# Fitting a helical minibinder to a HIT domain

The surface covered by this binder, on a eukaryotic HIT domain-containing protein, took in nonpolar helix faces, exposed loops and a pocket lined with histidines. The binder was an 81-residue miniprotein with three helices. All structures and binding outcomes here were computed, with no affinity measurement behind them.

Target sequence: MSGGAVQQSPPGEEVAAQAASLFKDSGSPTIFDKIIAKVIPSKIVYEDDKVLAFRDLNPQAPTHILIIPKHRDGLTQLSKAEERHKEILGELLYASTVVAKKEKLDDGYRIVINDGPQGCQSVYHLHIHLVGGRQMKWPPG

Starting binder sequence: NSSASKMSKKQRKRLIRALRDYIIEYMEYLKEQAAKADEDDKDFYNEVYDVIKKYLAKLADADDDEQISILYEILVLMISQ

The two are predicted to dock like this:
């Protein structure tokens, strides 16, 4: 194994972030809206009336799950959060712990929220990455 | 509005090529995953592959801005964000 979690950012992530800048703050439906609507395939691992969690299609770890609000409510990115969003942010974090338990990540995991271009955000619909099932490295990035 | 102020025509075509190249690599990944997967996962990977293929077919009649939008939707589906 060539250094474990040393994953050079795939060119696709940087390219995705560049393309995403063209659609930033548009408010237009995202691919996540199509996943919520069940129009495109996904492997859902948790769902309630406010939150959806599904497996990333290009996983960077044995467990790699995205956790999203079903209603975006202007949360294109974390930095857009306002006081009214405290409840959904708490719901998302809590859902992450529920999913981690279901995935048997008792030995630990990492959650990541990318914000903006330097954070490599590629979908402007708030989402948490839950990553685990291997040794996570420090520092991140 | 943002595309008019941000990117030249040459930059757009470079972006389109980069997106297409990455998506082609991902489609090969899907074929590899399908080949070694259990029956249920095999069907899932094939379904994702077919969705991507359907999106790619839309490129034939698209201008550069529309191509970027189509390719971005594919890319977002397939990579960690």
């Amino acid at each position: 194994m060539s250094g474990g979690a040393v994953q050079q950012s795939p060119p696709g992530e940087e390219v995705a972030a560049q393309a995403a800048s063209l659609f930033k703050d548009s408010g237009s439906p995202t691919i996540f809206d199509k996943i919520i609507a069940k129009v495109i395939p996904s492997k859902i691992v948790y769902e309630d009336d406010k939150v959806l969690a599904f497996r990333d299609l290009n996983p960077q770890a044995p467990t790699h799950i995205l956790i999203i609000p079903k209603h975006r409510d202007g949360l294109t990115q974390l930095s857009k959060a306002e006081e009214r969003h405290k409840e959904i942010l708490g719901e998302l974090l809590y859902a992450s712990t529920v999913v981690a338990k279901k995935e048997k990540l008792d030995d630990g995991y990492r959650i990541v929220i990318n914000d903006g271009p330097q954070g490599c955000q590629s979908v402007y619909h708030l989402h948490i990455h839950l990553v685990g099932g291997r040794q996570m490295k420090w520092p991140p990035g | 509005n943002s595309s008019a102020s941000k990117m030249s025509k040459k930059q757009r075509k470079r972006l389109i090529r980069a997106l297409r190249d990455y998506i082609i690599e991902y489609m090969e990944y899907l074929k590899e995953q399908a080949a070694k997967a259990d029956e249920d996962d095999k069907d899932f990977y094939n379904e994702v592959y077919d969705v991507i293929k359907k999106y790619l077919a839309k490129l034939a009649d698209a201008d550069d801005d529309e191509q970027i939008s189509i390719l971005y939707e594919i890319l977002v589906l397939m990579i960690s964000q």

In the starting model, the binder's first helix lay along the target helix bearing Val15 and Gln18, and its second crossed the target's Pro41, Lys43 and Leu57. Its third ran past the target's Phe23, Ile31 and Lys34, ending in a tail beside Ser122, His127 and His129. Each variant was compared with the current lead, initially this design. Swaps are always in the binder.

## Leu15Phe

Introduced into the binder, Leu15Phe left the predicted affinity about the same. Leucine, in the first helix, had rested against the target's Gln18; the larger ring also reached Val15 and Ala19. However, the binder's Met7 lost touch with the target's Leu22, which may have offset the extra packing. The swap was not kept.

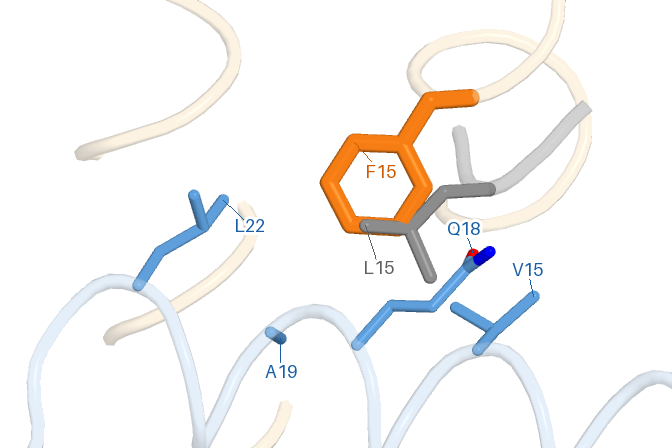
Leu15Phe beside target Val15, Gln18, Ala19 and Leu22, with the old side chain gray, the new one orange and target residues blue. These views use one predicted model apiece and draw its polar contacts as dashes; a bond that most other predictions lack is treated as absent in the text.

## Tyr29Trp

Tyr29Trp was predicted to be roughly neutral for binding. This first-helix tyrosine had only grazed the target's Leu57, Asn58 and Pro59. Tryptophan settled against Pro59, a natural partner for an aromatic ring, but the contact between binder Met7 and target Leu22 again disappeared. The lead stood.

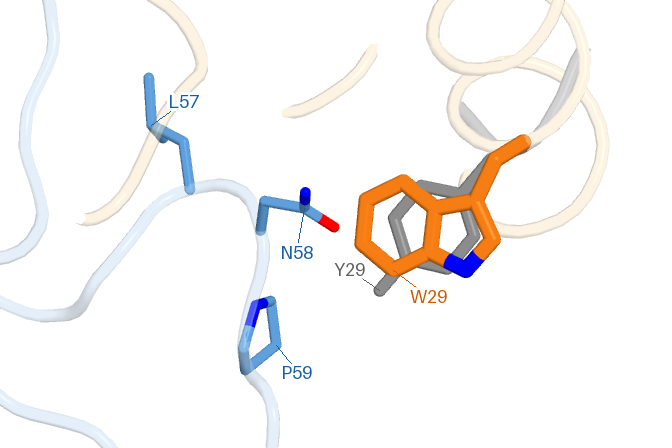
Tyr29Trp with target Leu57, Asn58 and Pro59.

## Ser2Ala/Val48Ala/Glu73Gln

The computed verdict on Ser2Ala/Val48Ala/Glu73Gln was a probable loss of affinity, and the variant was dropped. It could not be placed reliably on the target. Binder Ser2 had made no lasting contact, whereas Val48 had covered target Leu57 and Glu73 had formed a salt bridge with target Lys34. Less nonpolar bulk or the missing charge could each explain the loss.

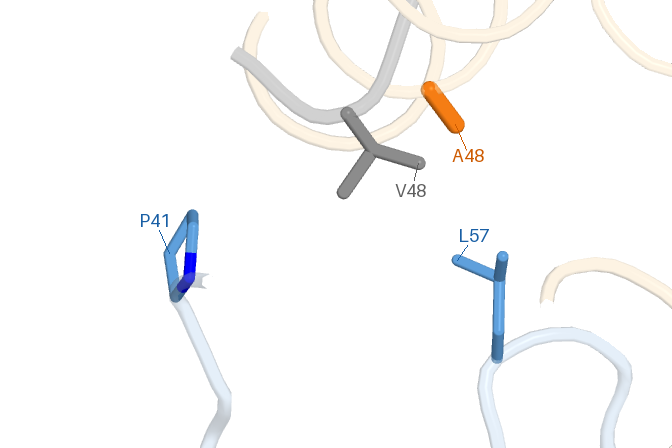
Val48Ala with target Pro41 and Leu57.

## Gln81Asn

On this prediction, Gln81Asn made binding stronger. The backbone of the binder's terminal glutamine had hydrogen-bonded to target Asn114, His127 and His129. With asparagine, one methylene shorter, it kept His127 and bonded to Ser122, including that residue's backbone.

Nearby, the backbone of binder Ile79 gained a hydrogen bond to target Ser122, and binder Ser80 met target Phe32, although binder Leu15 slipped from target Gln18. The shorter side chain seemingly let the whole tail sit better. This variant became the current lead.

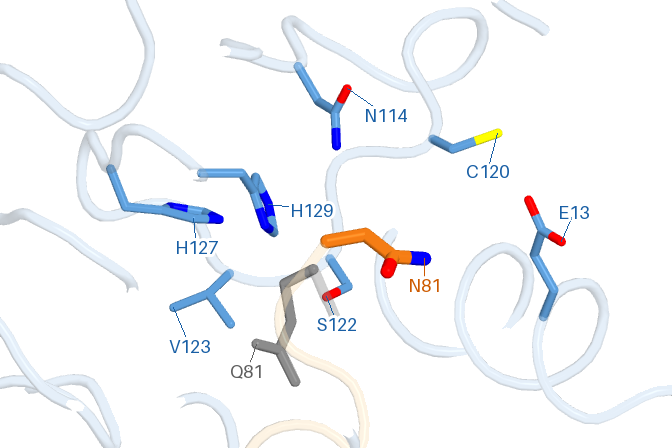
Gln81Asn among target Asn114, Ser122, His127 and His129.

## Asn81Tyr

Placed in the binder, Asn81Tyr compromised the predicted affinity. Asparagine had anchored the tail through backbone hydrogen bonds to target Ser122 and His127; with tyrosine, no dependable bound arrangement emerged. Taken with the glutamine result, this suggested a pocket with little spare room. Asn81 stayed.

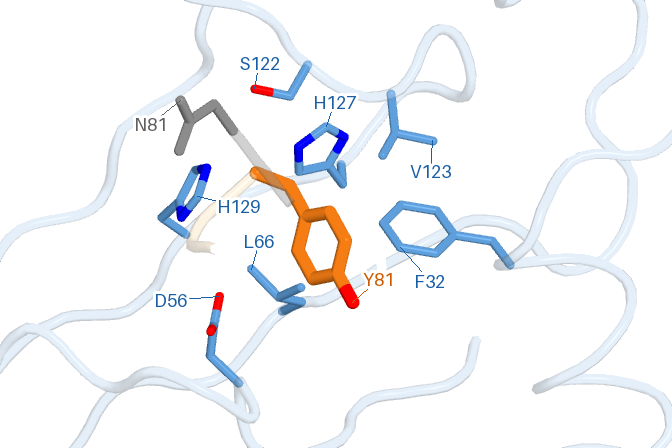
Asn81Tyr near target Phe32, Ser122, His127 and His129.

## Ala4Val

Relative to the current lead, Ala4Val was expected to be neutral for binding. Alanine, in the binder's N-terminal loop, had just brushed target Leu22, and valine lay against both Leu22 and Phe23. The chemistry matched, but a contact made from a possibly mobile terminus may be worth little. Alanine was retained.

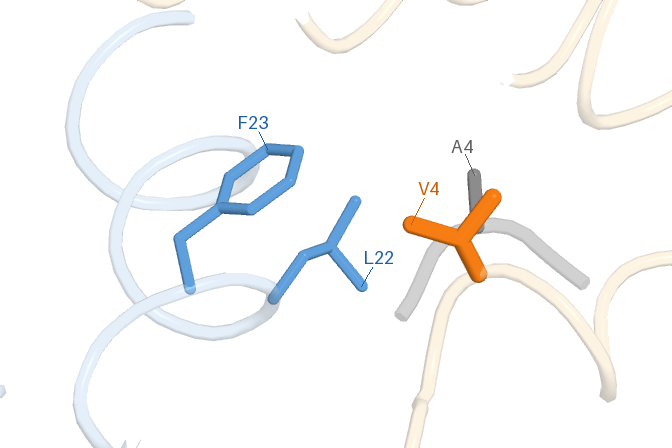
Ala4Val with target Leu22 and Phe23.

## Ala18Pro

For Ala18Pro, the model indicated no real difference in affinity. Proline drew back from target Val15, which alanine had touched, while binder Arg12 reached target Leu22 and binder Leu15 regained target Gln18. Proline usually strains a helix, so the tolerance here was best not generalized. The swap was set aside.

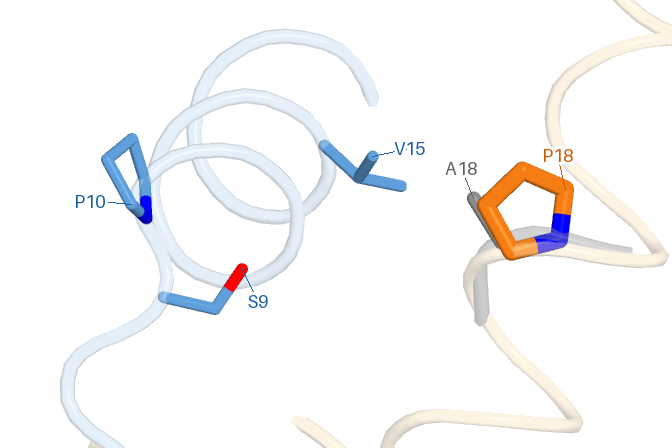
Ala18Pro near target Ser9, Pro10 and Val15.

## Tyr26Phe

As modelled, Tyr26Phe made binding essentially no different. Removing the hydroxyl from this first-helix residue cost a hydrogen bond to the backbone of target Leu57, but the ring lay against Leu57 and Asn58, and binder Leu15 recovered target Gln18. The hydrogen bond appeared replaceable by packing. The lead was unchanged.

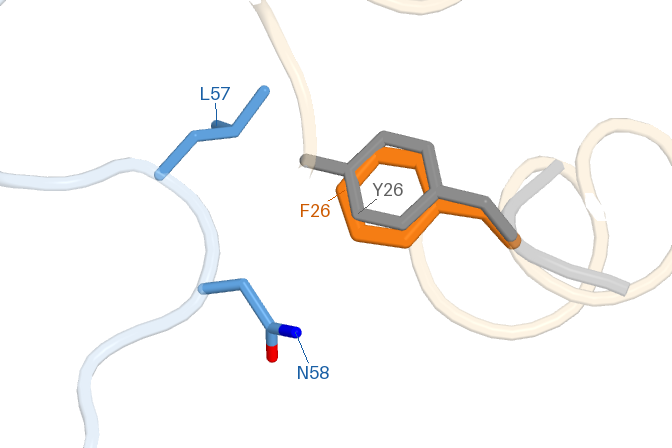
Tyr26Phe with target Leu57 and Asn58.

## Leu77Val/Ile79Arg/Ser80Phe

Introduced together, Leu77Val/Ile79Arg/Ser80Phe lowered the predicted affinity, and the variant was discarded. Binder Leu77 had spanned target Ile31 and Leu57, Ile79 had lain on target Gly12, and Ser80 had sat against target Phe32, the latter two also making backbone hydrogen bonds. No trustworthy complex was obtained afterwards. Shortened packing, a new charge or a crowded tail might each have been responsible.

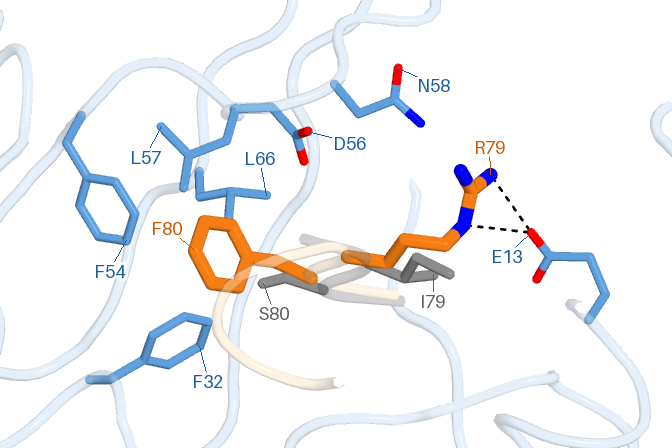
Ser80Phe and Ile79Arg near target Glu13, Phe32, Asp56 and Leu66.

## Asp21His/Phe44Tyr/Glu73Ile

Asp21His/Phe44Tyr/Glu73Ile was predicted to be detrimental to binding, and was not adopted. Binder Asp21 had no settled partner, but Phe44, in the second helix, had nestled among target Pro41, Ser42, Lys43 and Leu57. Glu73 had touched target Ile31 and paired with Lys34, a charge pairing impossible for isoleucine. The variant's position was too uncertain to show whether that loss or the added tyrosine hydroxyl mattered.

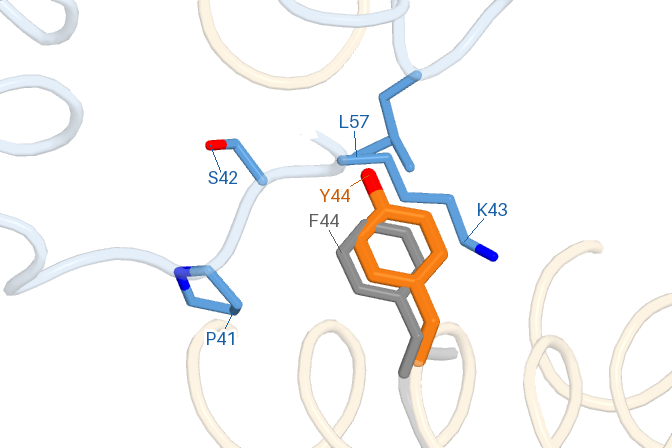
Phe44Tyr with target Pro41, Ser42, Lys43 and Leu57.

## Asp21Asn

The computed reading of Asp21Asn was probably no real change in affinity. Neither the acid nor the amide held a persistent target contact from this first-helix position, so removing the charge seemingly had little to act on. Binder Val51 picked up target Ile40 without evident benefit, and the lead stood.

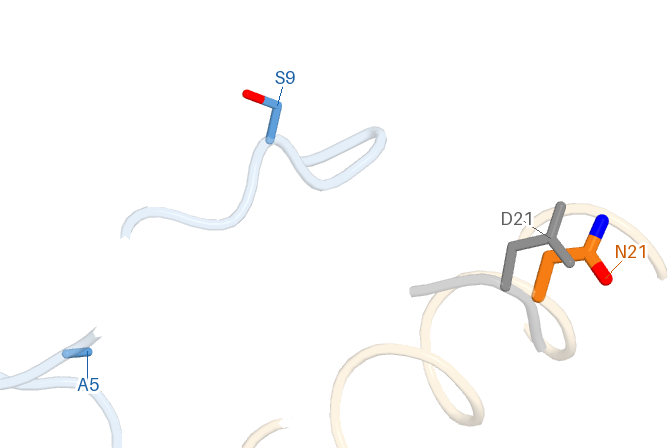
Asp21Asn with target Ala5 and Ser9.

## Ser2Ile/Ala4Gly/Ser80Glu

On this prediction, Ser2Ile/Ala4Gly/Ser80Glu made binding weaker, and the lead was retained. Binder Ser2 and Ala4 had made little or no contact, whereas Ser80 had touched target Phe32 and bonded through its backbone to His129. Glutamate there could have brought a negative charge close to target Asp56. That remained conjecture, since the swaps came together and gave no reliable bound structure.

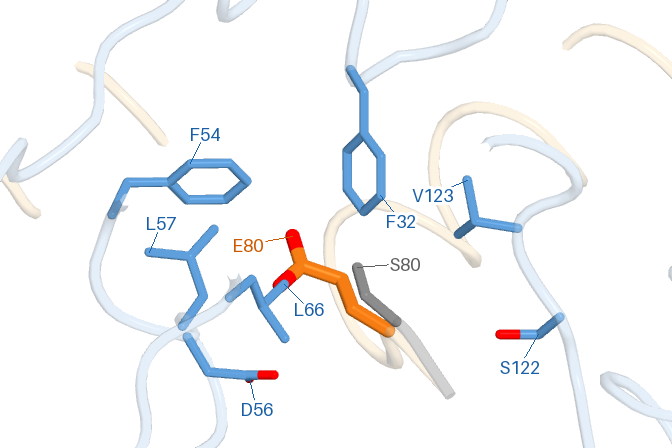
Ser80Glu near target Phe32, Asp56, Leu57 and Leu66.

## Glu73Ala/Leu75Lys/Leu77Lys

Built into the third helix, Glu73Ala/Leu75Lys/Leu77Lys severely compromised the predicted affinity and was rejected. Binder Leu75 had covered target Ala16, Leu77 had covered target Ile31 and Leu57, and Glu73 had paired with target Lys34. No convincing complex remained. Lysines are costly to bury against nonpolar groups, and losing the salt bridge plausibly compounded the damage, though the effects were not separated.

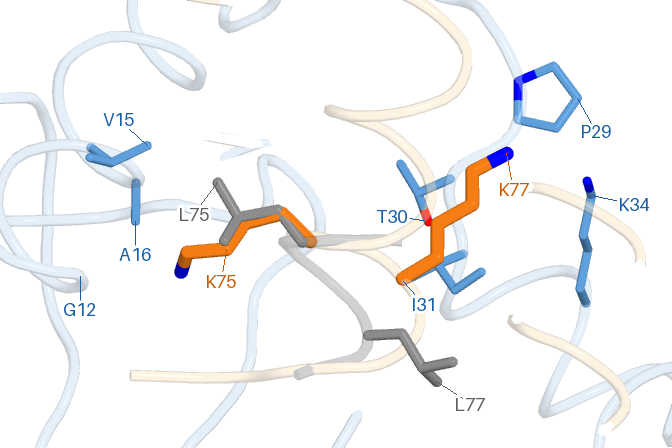
Leu77Lys and Leu75Lys, laid onto the earlier design's pose, near target Val15, Ala16, Ile31 and Lys34.

## Glu47Ala

Glu47Ala was likely neutral for binding, according to the model. Both glutamate and alanine, in the second helix, rested on target Pro41. The contact apparently needed only the carbon nearest the backbone, and not the carboxylate. The swap was not carried forward.

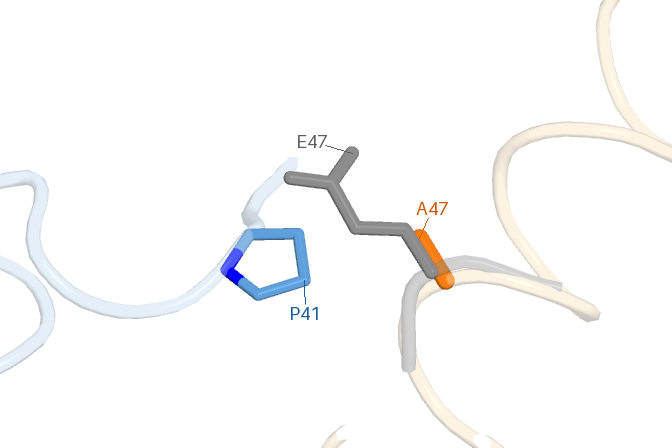
Glu47Ala with target Pro41.

## Asn1Ser/Ser69Leu/Ser80Pro

The computed verdict on Asn1Ser/Ser69Leu/Ser80Pro was a probable gain in affinity. Binder position 1 had no steady partner before or after. In the third helix, Ser69 had scarcely reached target Phe23, whereas leucine packed against the ring. In the tail, Pro80 kept serine's contacts with target Phe32 and His129, added packing on Asp56 and Leu66, and gained a backbone hydrogen bond to His127.

Proline may have both filled the pocket and stiffened the tail, but its contribution could not be distinguished from leucine's. All three swaps passed into the current lead.

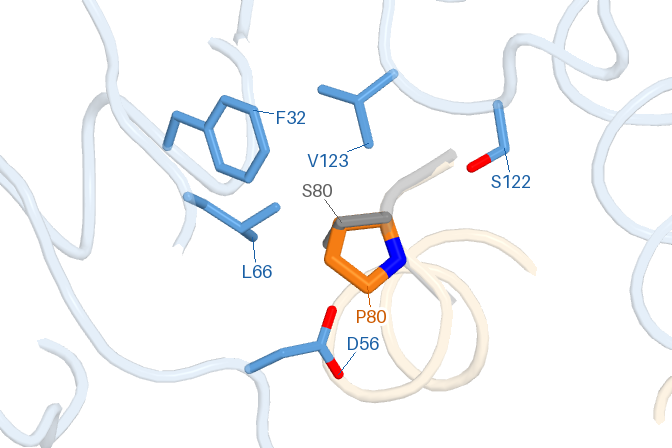
Ser80Pro among target Phe32, Asp56, Leu66, Ser122 and Val123.

## Tyr22Ala

As modelled, Tyr22Ala made binding stronger. The first-helix tyrosine had lain on target Gly12, which alanine hardly reached, and the new contacts all arose elsewhere. Binder Tyr29 hydrogen-bonded to the backbone of target Leu57, Met78 packed on that leucine, and Ile79 met target Ala16. The bulky ring may have been propping the binder away from a closer fit. This variant became the current lead.

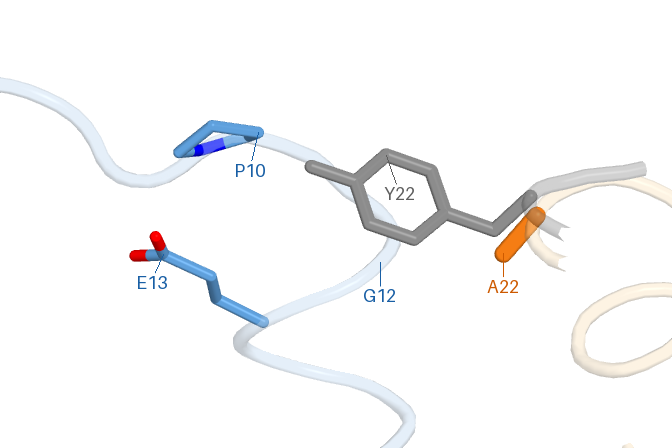
Tyr22Ala near target Pro10, Gly12 and Glu13.

## Val48Gln

Introduced into the second helix, Val48Gln reduced the predicted affinity. Glutamine still touched target Leu57, as valine had, and added a hydrogen bond to the backbone of target Pro41. Binder Leu30 and Tyr45 also reached Leu57, but binder Leu77 lost its packing there and Tyr29 its hydrogen bond. The longer, polar side chain seemingly rearranged a well-fitted nonpolar cluster. Valine stayed.

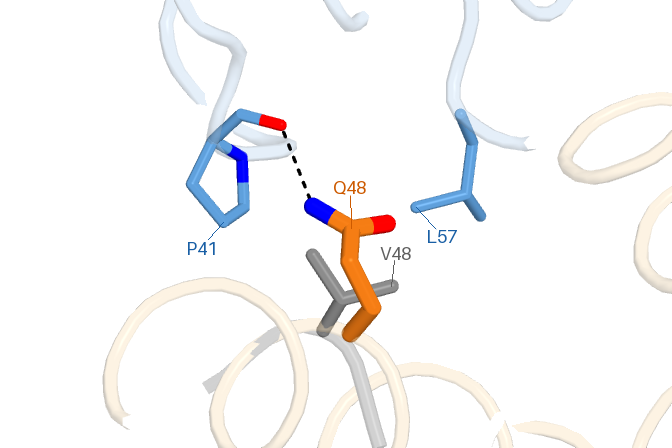
Val48Gln with target Pro41 and Leu57.

## Val76Ala

Against the current lead, Val76Ala was predicted to be about neutral for binding. Valine, in the third helix, had packed against target Ile31, Ser122 and Val123, which alanine only skimmed. The contacts did not explain why this loss cost so little. The lead was unchanged.

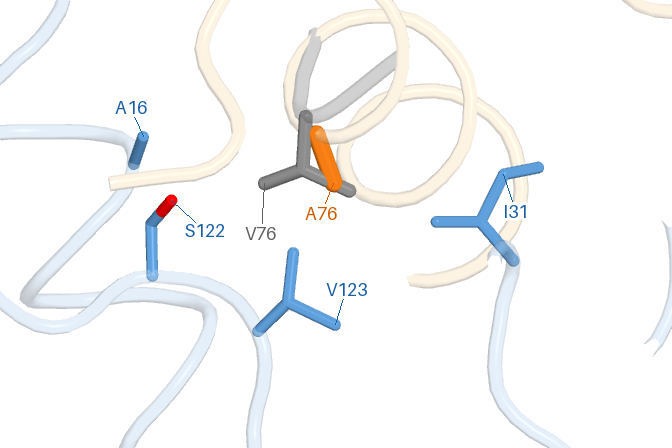
Val76Ala with target Ala16, Ile31, Ser122 and Val123.

## Leu19Ile/Tyr29Phe/Tyr72Trp

The computed reading of Leu19Ile/Tyr29Phe/Tyr72Trp was a large loss of affinity, and it was not kept. Binder Ile19 preserved leucine's contact with target Val15. Phe29, however, gave up tyrosine's hydrogen bond to the backbone of target Leu57 and its packing on Asn58. Trp72 stayed on target Ala19 and Phe23 but lost Ala20 and the hydrogen bond to the backbone of Ser122.

Elsewhere, binder Ala18, Met78 and Ile79 shed contacts, while Tyr26 bonded to target Leu57 and Glu73 touched target Ile31. The missing tyrosine hydroxyls were plausible causes, but no swap was isolated.

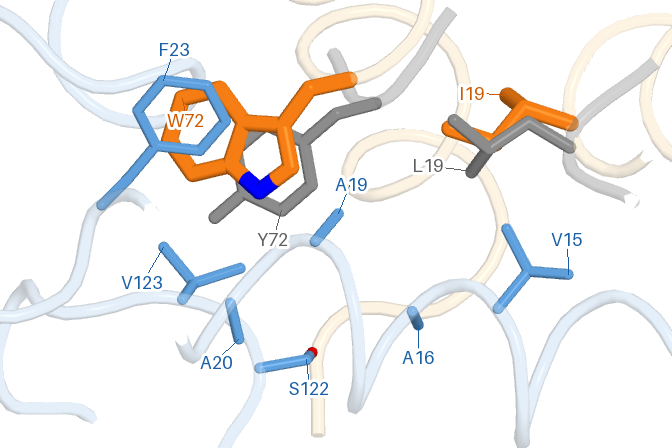
Tyr72Trp and Leu19Ile near target Val15, Ala19, Ala20, Phe23 and Ser122.

## The resulting design

The best design carried Asn1Ser/Tyr22Ala/Ser69Leu/Ser80Pro/Gln81Asn. It was predicted to bind far better than the starting design, with a confidently modelled interface.

Final binder sequence: SSSASKMSKKQRKRLIRALRDAIIEYMEYLKEQAAKADEDDKDFYNEVYDVIKKYLAKLADADDDEQILILYEILVLMIPN

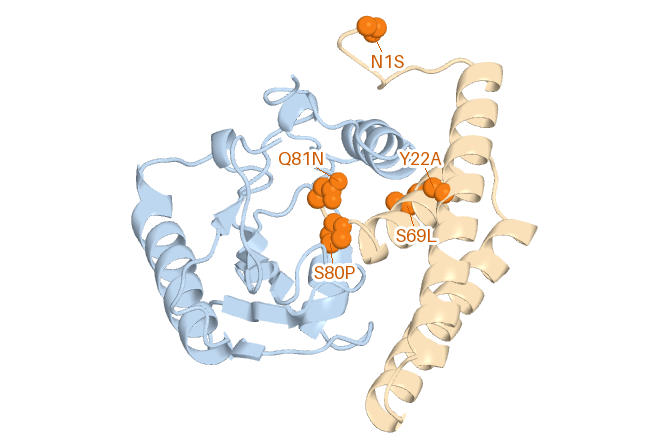
The whole final complex, with the target pale blue, the binder pale orange and side chains differing from the start as orange spheres.

## What this target wants from a binder

The predictions favored a compact tail presenting its backbone to target Ser122, His127 and His129. At binder position 81, asparagine outperformed both glutamine and tyrosine. Proline at 80 and leucine at 69, facing target Phe32 and Phe23 respectively, were favored as part of one combined change. A small residue at binder position 22, opposite target Gly12, was preferred to tyrosine.

Around target Leu57, the models favored nonpolar packing from binder Phe44, Val48, Leu77 and Met78, with Leu75 covering target Ala16. They also supported keeping binder Tyr29 and Tyr72 for hydrogen bonds to the target's backbone, and Glu73 for its salt bridge to target Lys34. Among these positions, only Val48 was shown by a single swap to matter; the others rested on contacts or combined swaps.

Extra bulk at binder positions 4, 15 and 29 brought no predicted gain, and positions 18, 21, 26, 47 and 76 tolerated the single swaps tried. The predictions argued against a large ring at 81 and glutamine at 48, and, less directly, against charges on the third helix's nonpolar face or bulky and charged residues at 79 and 80.